# Mutating a minibinder against a Halomonas DUF3168 protein

The target was a DUF3168 domain-containing protein from Halomonas.

Target sequence: MIQVDIYQAIEELAEGRVFALVAPQGTAVPYLVHSLPSRNSDDTIAGMGATRASVQLDAYAHSQLEADQLLEAAIDALDTLDPGELTQLQDYETDTALYRATAELTIWH

Starting binder sequence: SPRELTEEERERFLRILRELLEALERAVAEGDAEEIRKLYAFFDHEVASNAAQFGGDEELAELYRKVKERFEEALEALQ

Here is the predicted structure of the unmutated complex.
């Protein structure tokens, strides 16, 4: 299960504030959220029986610098999963009043 | 007070719980204690942390209880 492999790789980041899909209400910053916005289970291209997962990482902080640094640490930690197709974005979420750094990457598992 | 999950969030949690159950049953069948503990660490920290929000959906709450019970059984069997 790819979400478990992701968690195992990044679980110590942000002092353990790492969550699937949504962070619990009242979570202190900085924190990380990971999700699978798309998954292609039909795909057998790169390896026999391999499944392609698109993985999204979101780092939230009181500053863009902190969010970016946390995101880069998470991307580096995921090197053990041999990710590809990395795309990164920065944003400010008015609903949460936090800076966000986002990465999307592909993992075969 | 917990907020209600969106329909998308609810569907994604259902998917996670179904995948967790399948992965747990495979790990139990293989006798893979390390995998059972890794699955539980993810479940307990990443999924159960939002469990207060599951009570508004009967299907989600029921699946959560089923997965939780299966983990408790599997972990007890490892002792």
């Amino acid at each position: 299960m790819i979400q478990v492999d992701i968690y195992q790789a990044i679980e110590e980041l942000a002092e353990g504030r790492v969550f699937a899909l949504v962070a619990p209400q009242g979570t202190a910053v900085p924190y990380l959220v990971h999700s699978l916005p798309s998954r292609n289970s039909d795909d057998t291209i790169a390896g026999m029986g391999a499944t392609r997962a698109s993985v999204q990482l979101d780092a939230y902080a009181h500053s863009q610098l902190e969010a970016d640094q946390l995101l880069e640490a998470a991307i580096d930690a995921l090197d053990t999963l041999d990710p590809g197709e990395l795309t990164q974005l920065q944003d400010y979420e008015t609903d949460t009043a936090l800076y966000r750094a986002t990465a999307e990457l592909t993992i075969w598992h | 007070s917990p907020r209600e999950l969106t329909e998308e969030e609810r569907e994604r949690f259902l998917r996670i719980l179904r995948e967790l159950l399948e992965a747990l049953e495979r790990a139990v069948a293989e006798g893979d204690a390390e995998e059972i503990r890794k699955l539980y660490a993810f479940f307990d920290h990443e999924v159960a942390s939002n469990a207060a929000q599951f009570g508004g959906d009967e299907e989600l709450a029921e699946l959560y209880r089923k997965v939780k019970e299966r983990f408790e059984e599997a972990l007890e069997a490892l002792q």

All structures and binding effects described here were inferred by computation, and none was measured.

Round 1. The first mutation changed the binder's glutamate 19 to isoleucine. On helix 1, Glu19 had rested against target Met1, hydrogen-bonded to Gln3 and formed a salt bridge with Arg39. The variant underperformed in silico, so the starting design remained the parent. Ile19 kept only the Met1 contact, and a purely hydrocarbon side chain probably suited these partly polar surroundings poorly.

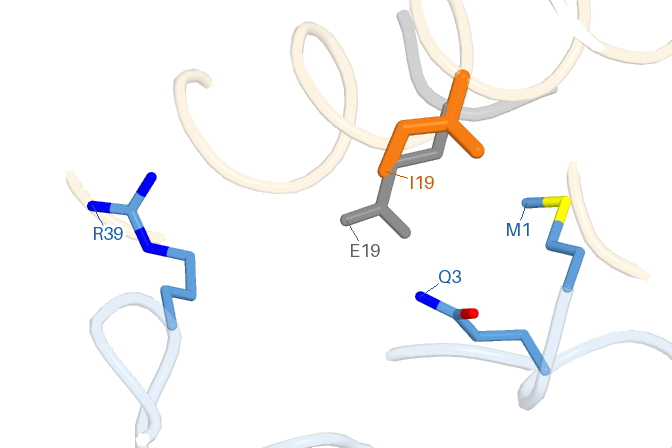
Glutamate 19 to isoleucine, with the old side chain gray, the new one orange, and target Met1, Gln3 and Arg39 blue. Only one of the repeated predictions is pictured each time, with dashes for its possible hydrogen bonds; the discussion ignores those that don't recur across predictions.

Round 2. Three mutations came together: glutamate 11 to glutamine, lysine 38 to arginine and serine 49 to glycine. Glu11 had no lasting target contact, while on helix 2 Lys38 lay against target Gln8 and Ser49 grazed target Phe19 and Pro24. Predicted binding was essentially unchanged, and the set was dropped. Arg38 gained packing against target Val4, a salt bridge to Asp5 and a hydrogen bond to Gln8. Binder His45 and Glu46 each lost a contact, however, which may have offset those additions.

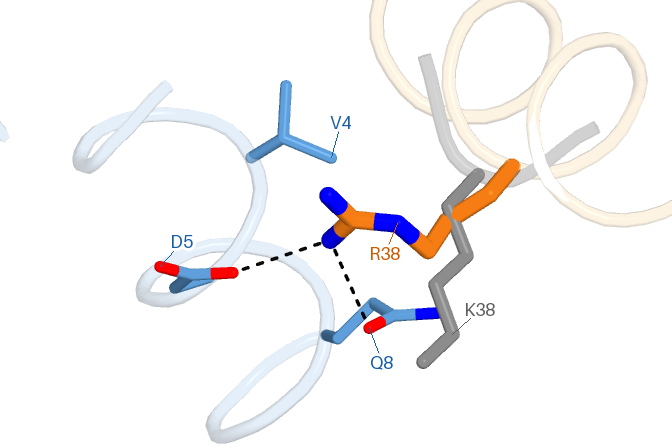
Lysine 38 to arginine, beside target Val4, Asp5 and Gln8.

Round 3. Changing glutamate 19 to aspartate shortened the side chain that had reached target Met1, Gln3 and Arg39. The variant was level with the parent by the score and was not kept. Asp19 touched only Met1, as isoleucine had, so the earlier penalty probably owed more to lost polarity than to those particular bonds.

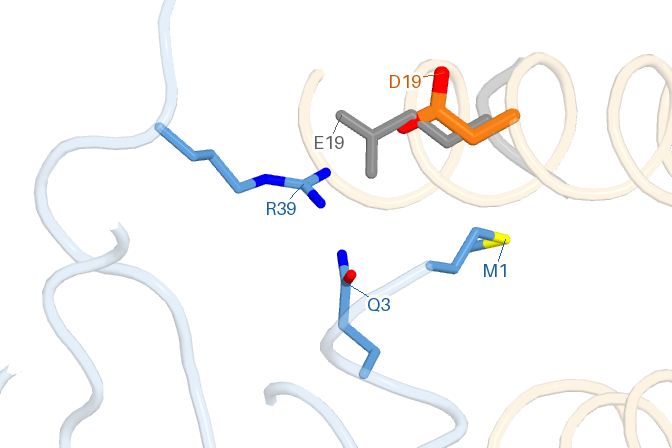
Glutamate 19 to aspartate, with target Met1, Gln3 and Arg39.

Round 4. On helix 2, the mutation was glutamate 46 to asparagine. Glu46 had sat against target Tyr7, Val18 and Phe19, hydrogen-bonding to His34 and the backbone of Phe19 and Ala20. The modelled interaction got stronger, and this design became the parent. Asn46 nestled against target Tyr7, Phe19 and Ala20, keeping the bonds to Ala20 and His34. A neutral amide can both donate and accept hydrogen bonds, and it probably cost less than a carboxylate to bury against this strand.

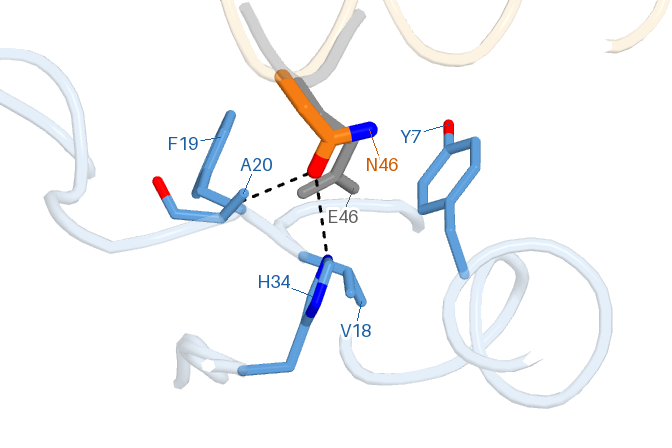
Glutamate 46 to asparagine, among target Tyr7, Val18, Phe19, Ala20 and His34.

Round 5. Next came isoleucine 16 to tryptophan, at a helix 1 position that had leaned on target Leu21. This was predicted to diminish binding and was discarded. Trp16 met target Gln3 and Ala20 instead, while binder Phe42 and Asn46 both lost contact with target His34. The bulky indole seems to have disturbed the fit of its neighbours.

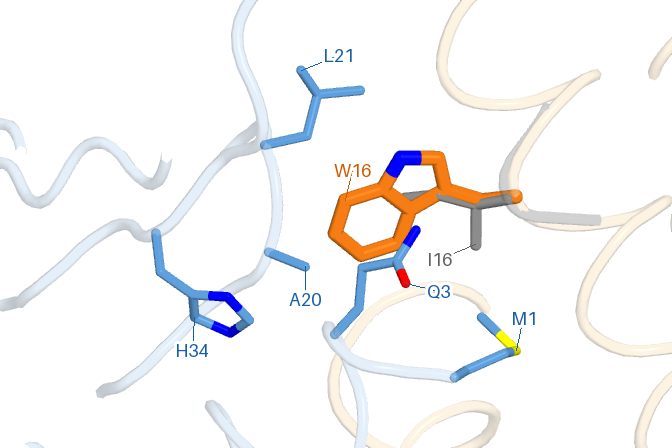
Isoleucine 16 to tryptophan, with target Met1, Gln3, Ala20, Leu21 and His34.

Round 6. Mutating asparagine 46 to aspartate replaced the amide that had bonded to target His34 and the Ala20 backbone. The result was a predicted loss, and Asn46 stayed. Asp46 still bonded to His34, but its link to Ala20 now ran from backbone to backbone. Since the two side chains are nearly the same size, the likely cause was the negative charge or the missing hydrogen-bond donor.

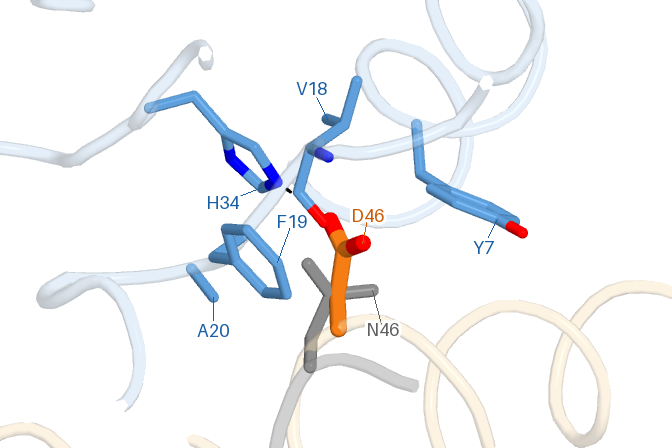
Asparagine 46 to aspartate, among target Tyr7, Val18, Phe19, Ala20 and His34.

Round 7. Further along helix 2, glutamine 53 to tyrosine altered a residue that had only brushed target Val22. The variant outperformed the parent in silico and replaced it. Tyr53 lay against Val22 and hydrogen-bonded to the backbone of target Ala23. Its ring presumably gave this target loop a broader, firmer surface than the flexible glutamine had.

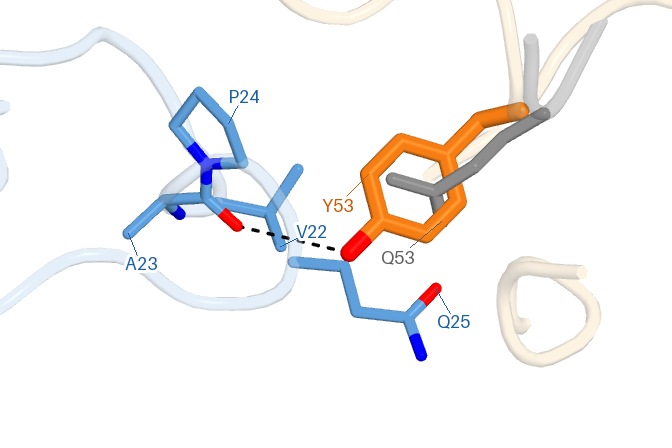
Glutamine 53 to tyrosine, beside target Val22, Ala23, Pro24 and Gln25.

Round 8. This round paired phenylalanine 13 to tyrosine with lysine 38 to arginine. Phe13, on helix 1, had covered target Leu21 and Val22, and in this parent Lys38 already touched target Val4, paired with Asp5 and bonded to Gln8. The double mutant was superior by the score, and both changes were carried forward. Each new residue made the same contacts as the old one, so the contacts explained neither the predicted gain nor which mutation supplied it.

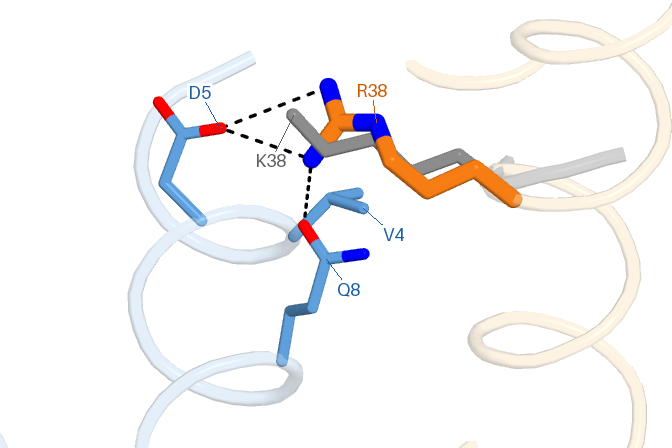
Lysine 38 to arginine, with target Val4, Asp5 and Gln8.

Round 9. The mutations were glutamate 8 to asparagine and arginine 12 to glutamine on helix 1, with alanine 41 to lysine on helix 2. Glu8 had no stable target partner, Arg12 lay against target Leu21 and Pro37, and Ala41 scarcely reached target Tyr7. Together they were predicted to boost binding, and all three entered the parent. Gln12 contacted target Leu21 and Leu36 and bonded to the Leu36 backbone, Lys41 formed a salt bridge with target Glu11, and Asn8 stayed unengaged. Either new polar link could have helped, but neither was tested alone.

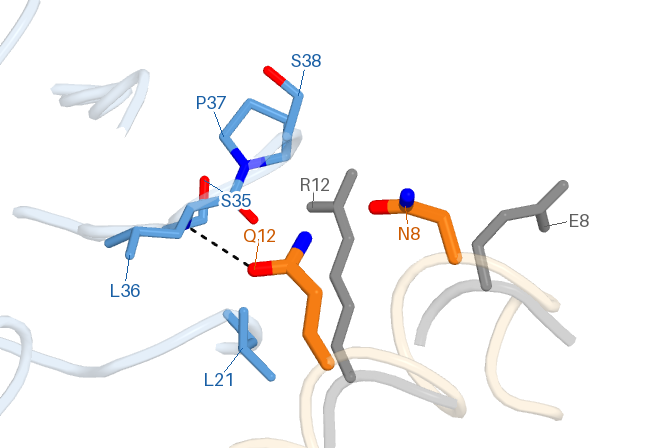
Arginine 12 to glutamine and glutamate 8 to asparagine, with target Leu21, Ser35, Leu36, Pro37 and Ser38.

Round 10. Asparagine 46 to aspartate was tried in the new parent, where Asn46 touched target Tyr7 and Ala20 and bonded to His34 and the Ala20 backbone. The modelled interaction got weaker, and the parent stood. Asp46 kept those contacts and even added packing against target Phe19. The cost of burying a negative charge was the likelier explanation, consistent with both acidic residues tried here.

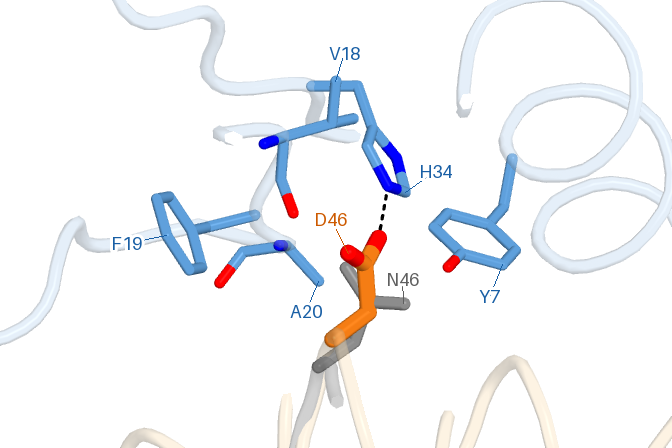
Asparagine 46 to aspartate, with target Tyr7, Val18, Phe19, Ala20 and His34.

Round 11. Arginine 38 to asparagine removed a long side chain that had touched target Val4, paired with Asp5 and bonded to Gln8. Computed binding hardly moved, and Arg38 was retained. Asn38 only skimmed Gln8, which suggested that the arginine's contacts were worth little overall, perhaps because water competes well for such polar partners.

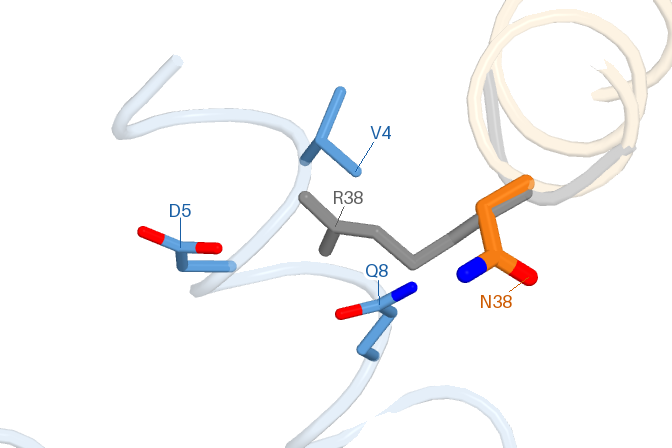
Arginine 38 to asparagine, beside target Val4, Asp5 and Gln8.

Round 12. Arginine 38 to asparagine was then combined with phenylalanine 42 to leucine. Arg38 had engaged target Val4, Asp5 and Gln8, while Phe42, a turn along helix 2, sat among target Gln3, Val4, Tyr7 and His34. The predicted loss was large, and the pair was rejected. Asn38 made only glancing contacts, and Leu42 gained target Met1 but lost His34. Binder His45 also let go of target Val18 and Phe19. Because Asn38 alone had been neutral, the leucine was the likely cause, probably failing to fill the space occupied by the aromatic ring.

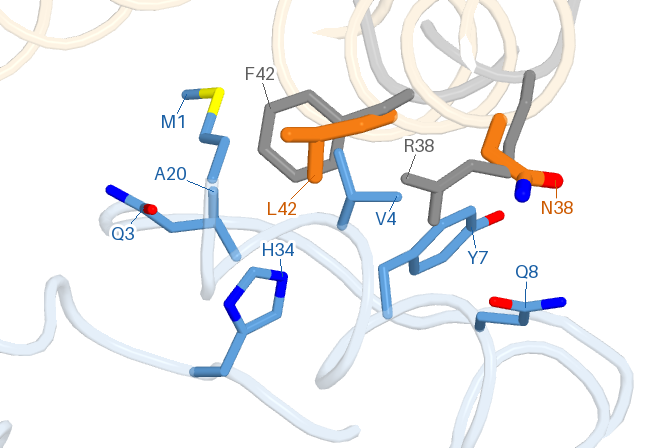
Phenylalanine 42 to leucine and arginine 38 to asparagine, with target Met1, Gln3, Val4, Tyr7, Gln8, Ala20 and His34.

Round 13. In the binder's N-terminal loop, proline 2 to glutamine changed a residue that had lightly touched target Gln25. The variant matched the parent in silico and was set aside. Gln2 found no steady partner, so this position appeared to contribute little.

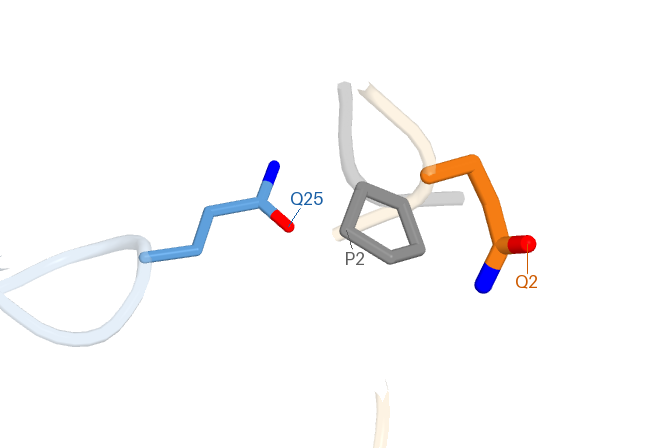
Proline 2 to glutamine, with target Gln25.

Round 14. Glutamate 19 to glutamine neutralised a side chain that by now touched only target Met1. No real change in binding was predicted, and Glu19 stayed. Gln19 kept Met1 and added a hydrogen bond to target Gln3, supporting the idea that polarity sufficed here without a charge.

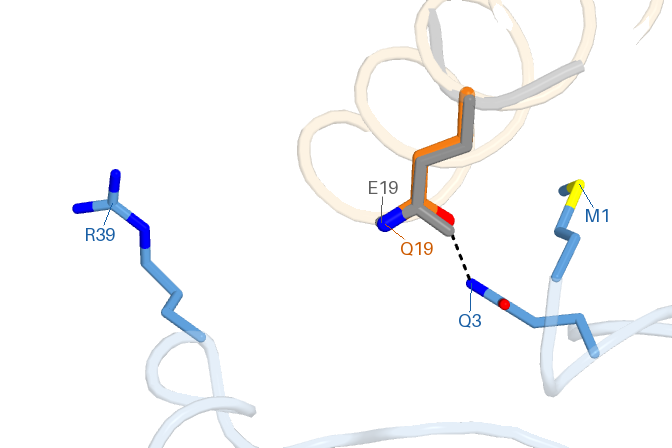
Glutamate 19 to glutamine, with target Met1, Gln3 and Arg39.

Round 15. On helix 1, arginine 15 to phenylalanine replaced a residue that had hydrogen-bonded to the backbone of target Leu36. The two designs were comparable by the score, so the parent was kept. Phe15 rested against target Arg39 instead, and binder Gln12 lost its packing against Leu36, apparently an even trade.

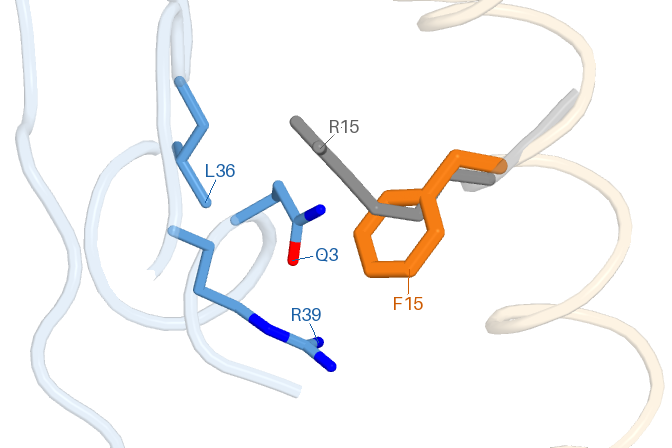
Arginine 15 to phenylalanine, with target Gln3, Leu36 and Arg39.

Round 16. Glutamate 19 to aspartate was tried again, with Glu19 contacting only target Met1. The modelled interaction held about steady, and the mutation was not adopted. Asp19 preserved the Met1 contact, although binder Ile16 slipped off target Gln3. Side-chain length again seemed unimportant here.

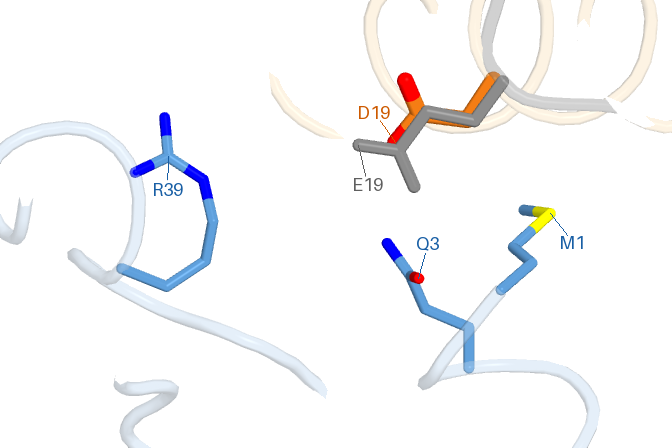
Glutamate 19 to aspartate, beside target Met1, Gln3 and Arg39.

The best design overall came from round 9. It was far superior to the start by the score, with a confidently predicted interface, and its new residues were Asn8, Gln12, Tyr13, Arg38, Lys41, Asn46 and Tyr53.

Final binder sequence: SPRELTENEREQYLRILRELLEALERAVAEGDAEEIRRLYKFFDHNVASNAAYFGGDEELAELYRKVKERFEEALEALQ

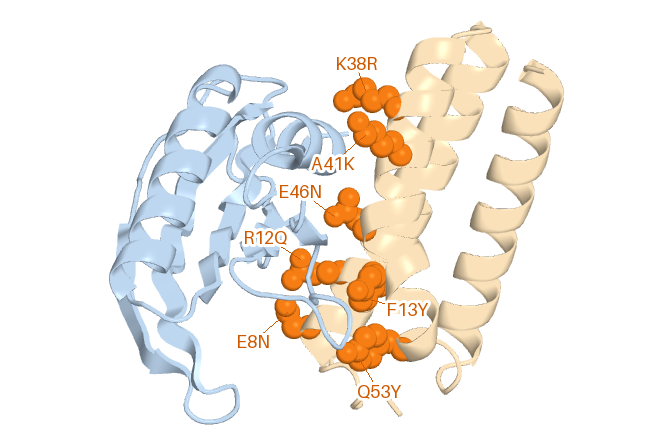
The final complex, with the target pale blue, the binder pale orange and the side chains that differ from the start as orange spheres.

Against this target, the predictions favoured an interface centred on the binder's helix 2. They preferred an aromatic ring at position 42, among target Gln3, Val4, Tyr7 and His34, and a neutral amide at 46, bonding to target His34 and the Ala20 backbone. They also favoured tyrosine at 53 against target Val22. Binder His45 and Asn50 bonded to the target backbone too, but were never varied.

On helix 1, the predictions preferred isoleucine to tryptophan at 16, beside target Leu21, and a polar residue at 19. Binder Tyr13, Gln12 near target Leu36, and Lys41 opposite target Glu11 were favoured only as parts of combinations, while positions 2, 15 and 38 tolerated the substitutions tried. The modelling argued against a negative charge at 46, a very bulky residue at 16, a hydrophobic one at 19 and, most likely, giving up the ring at 42.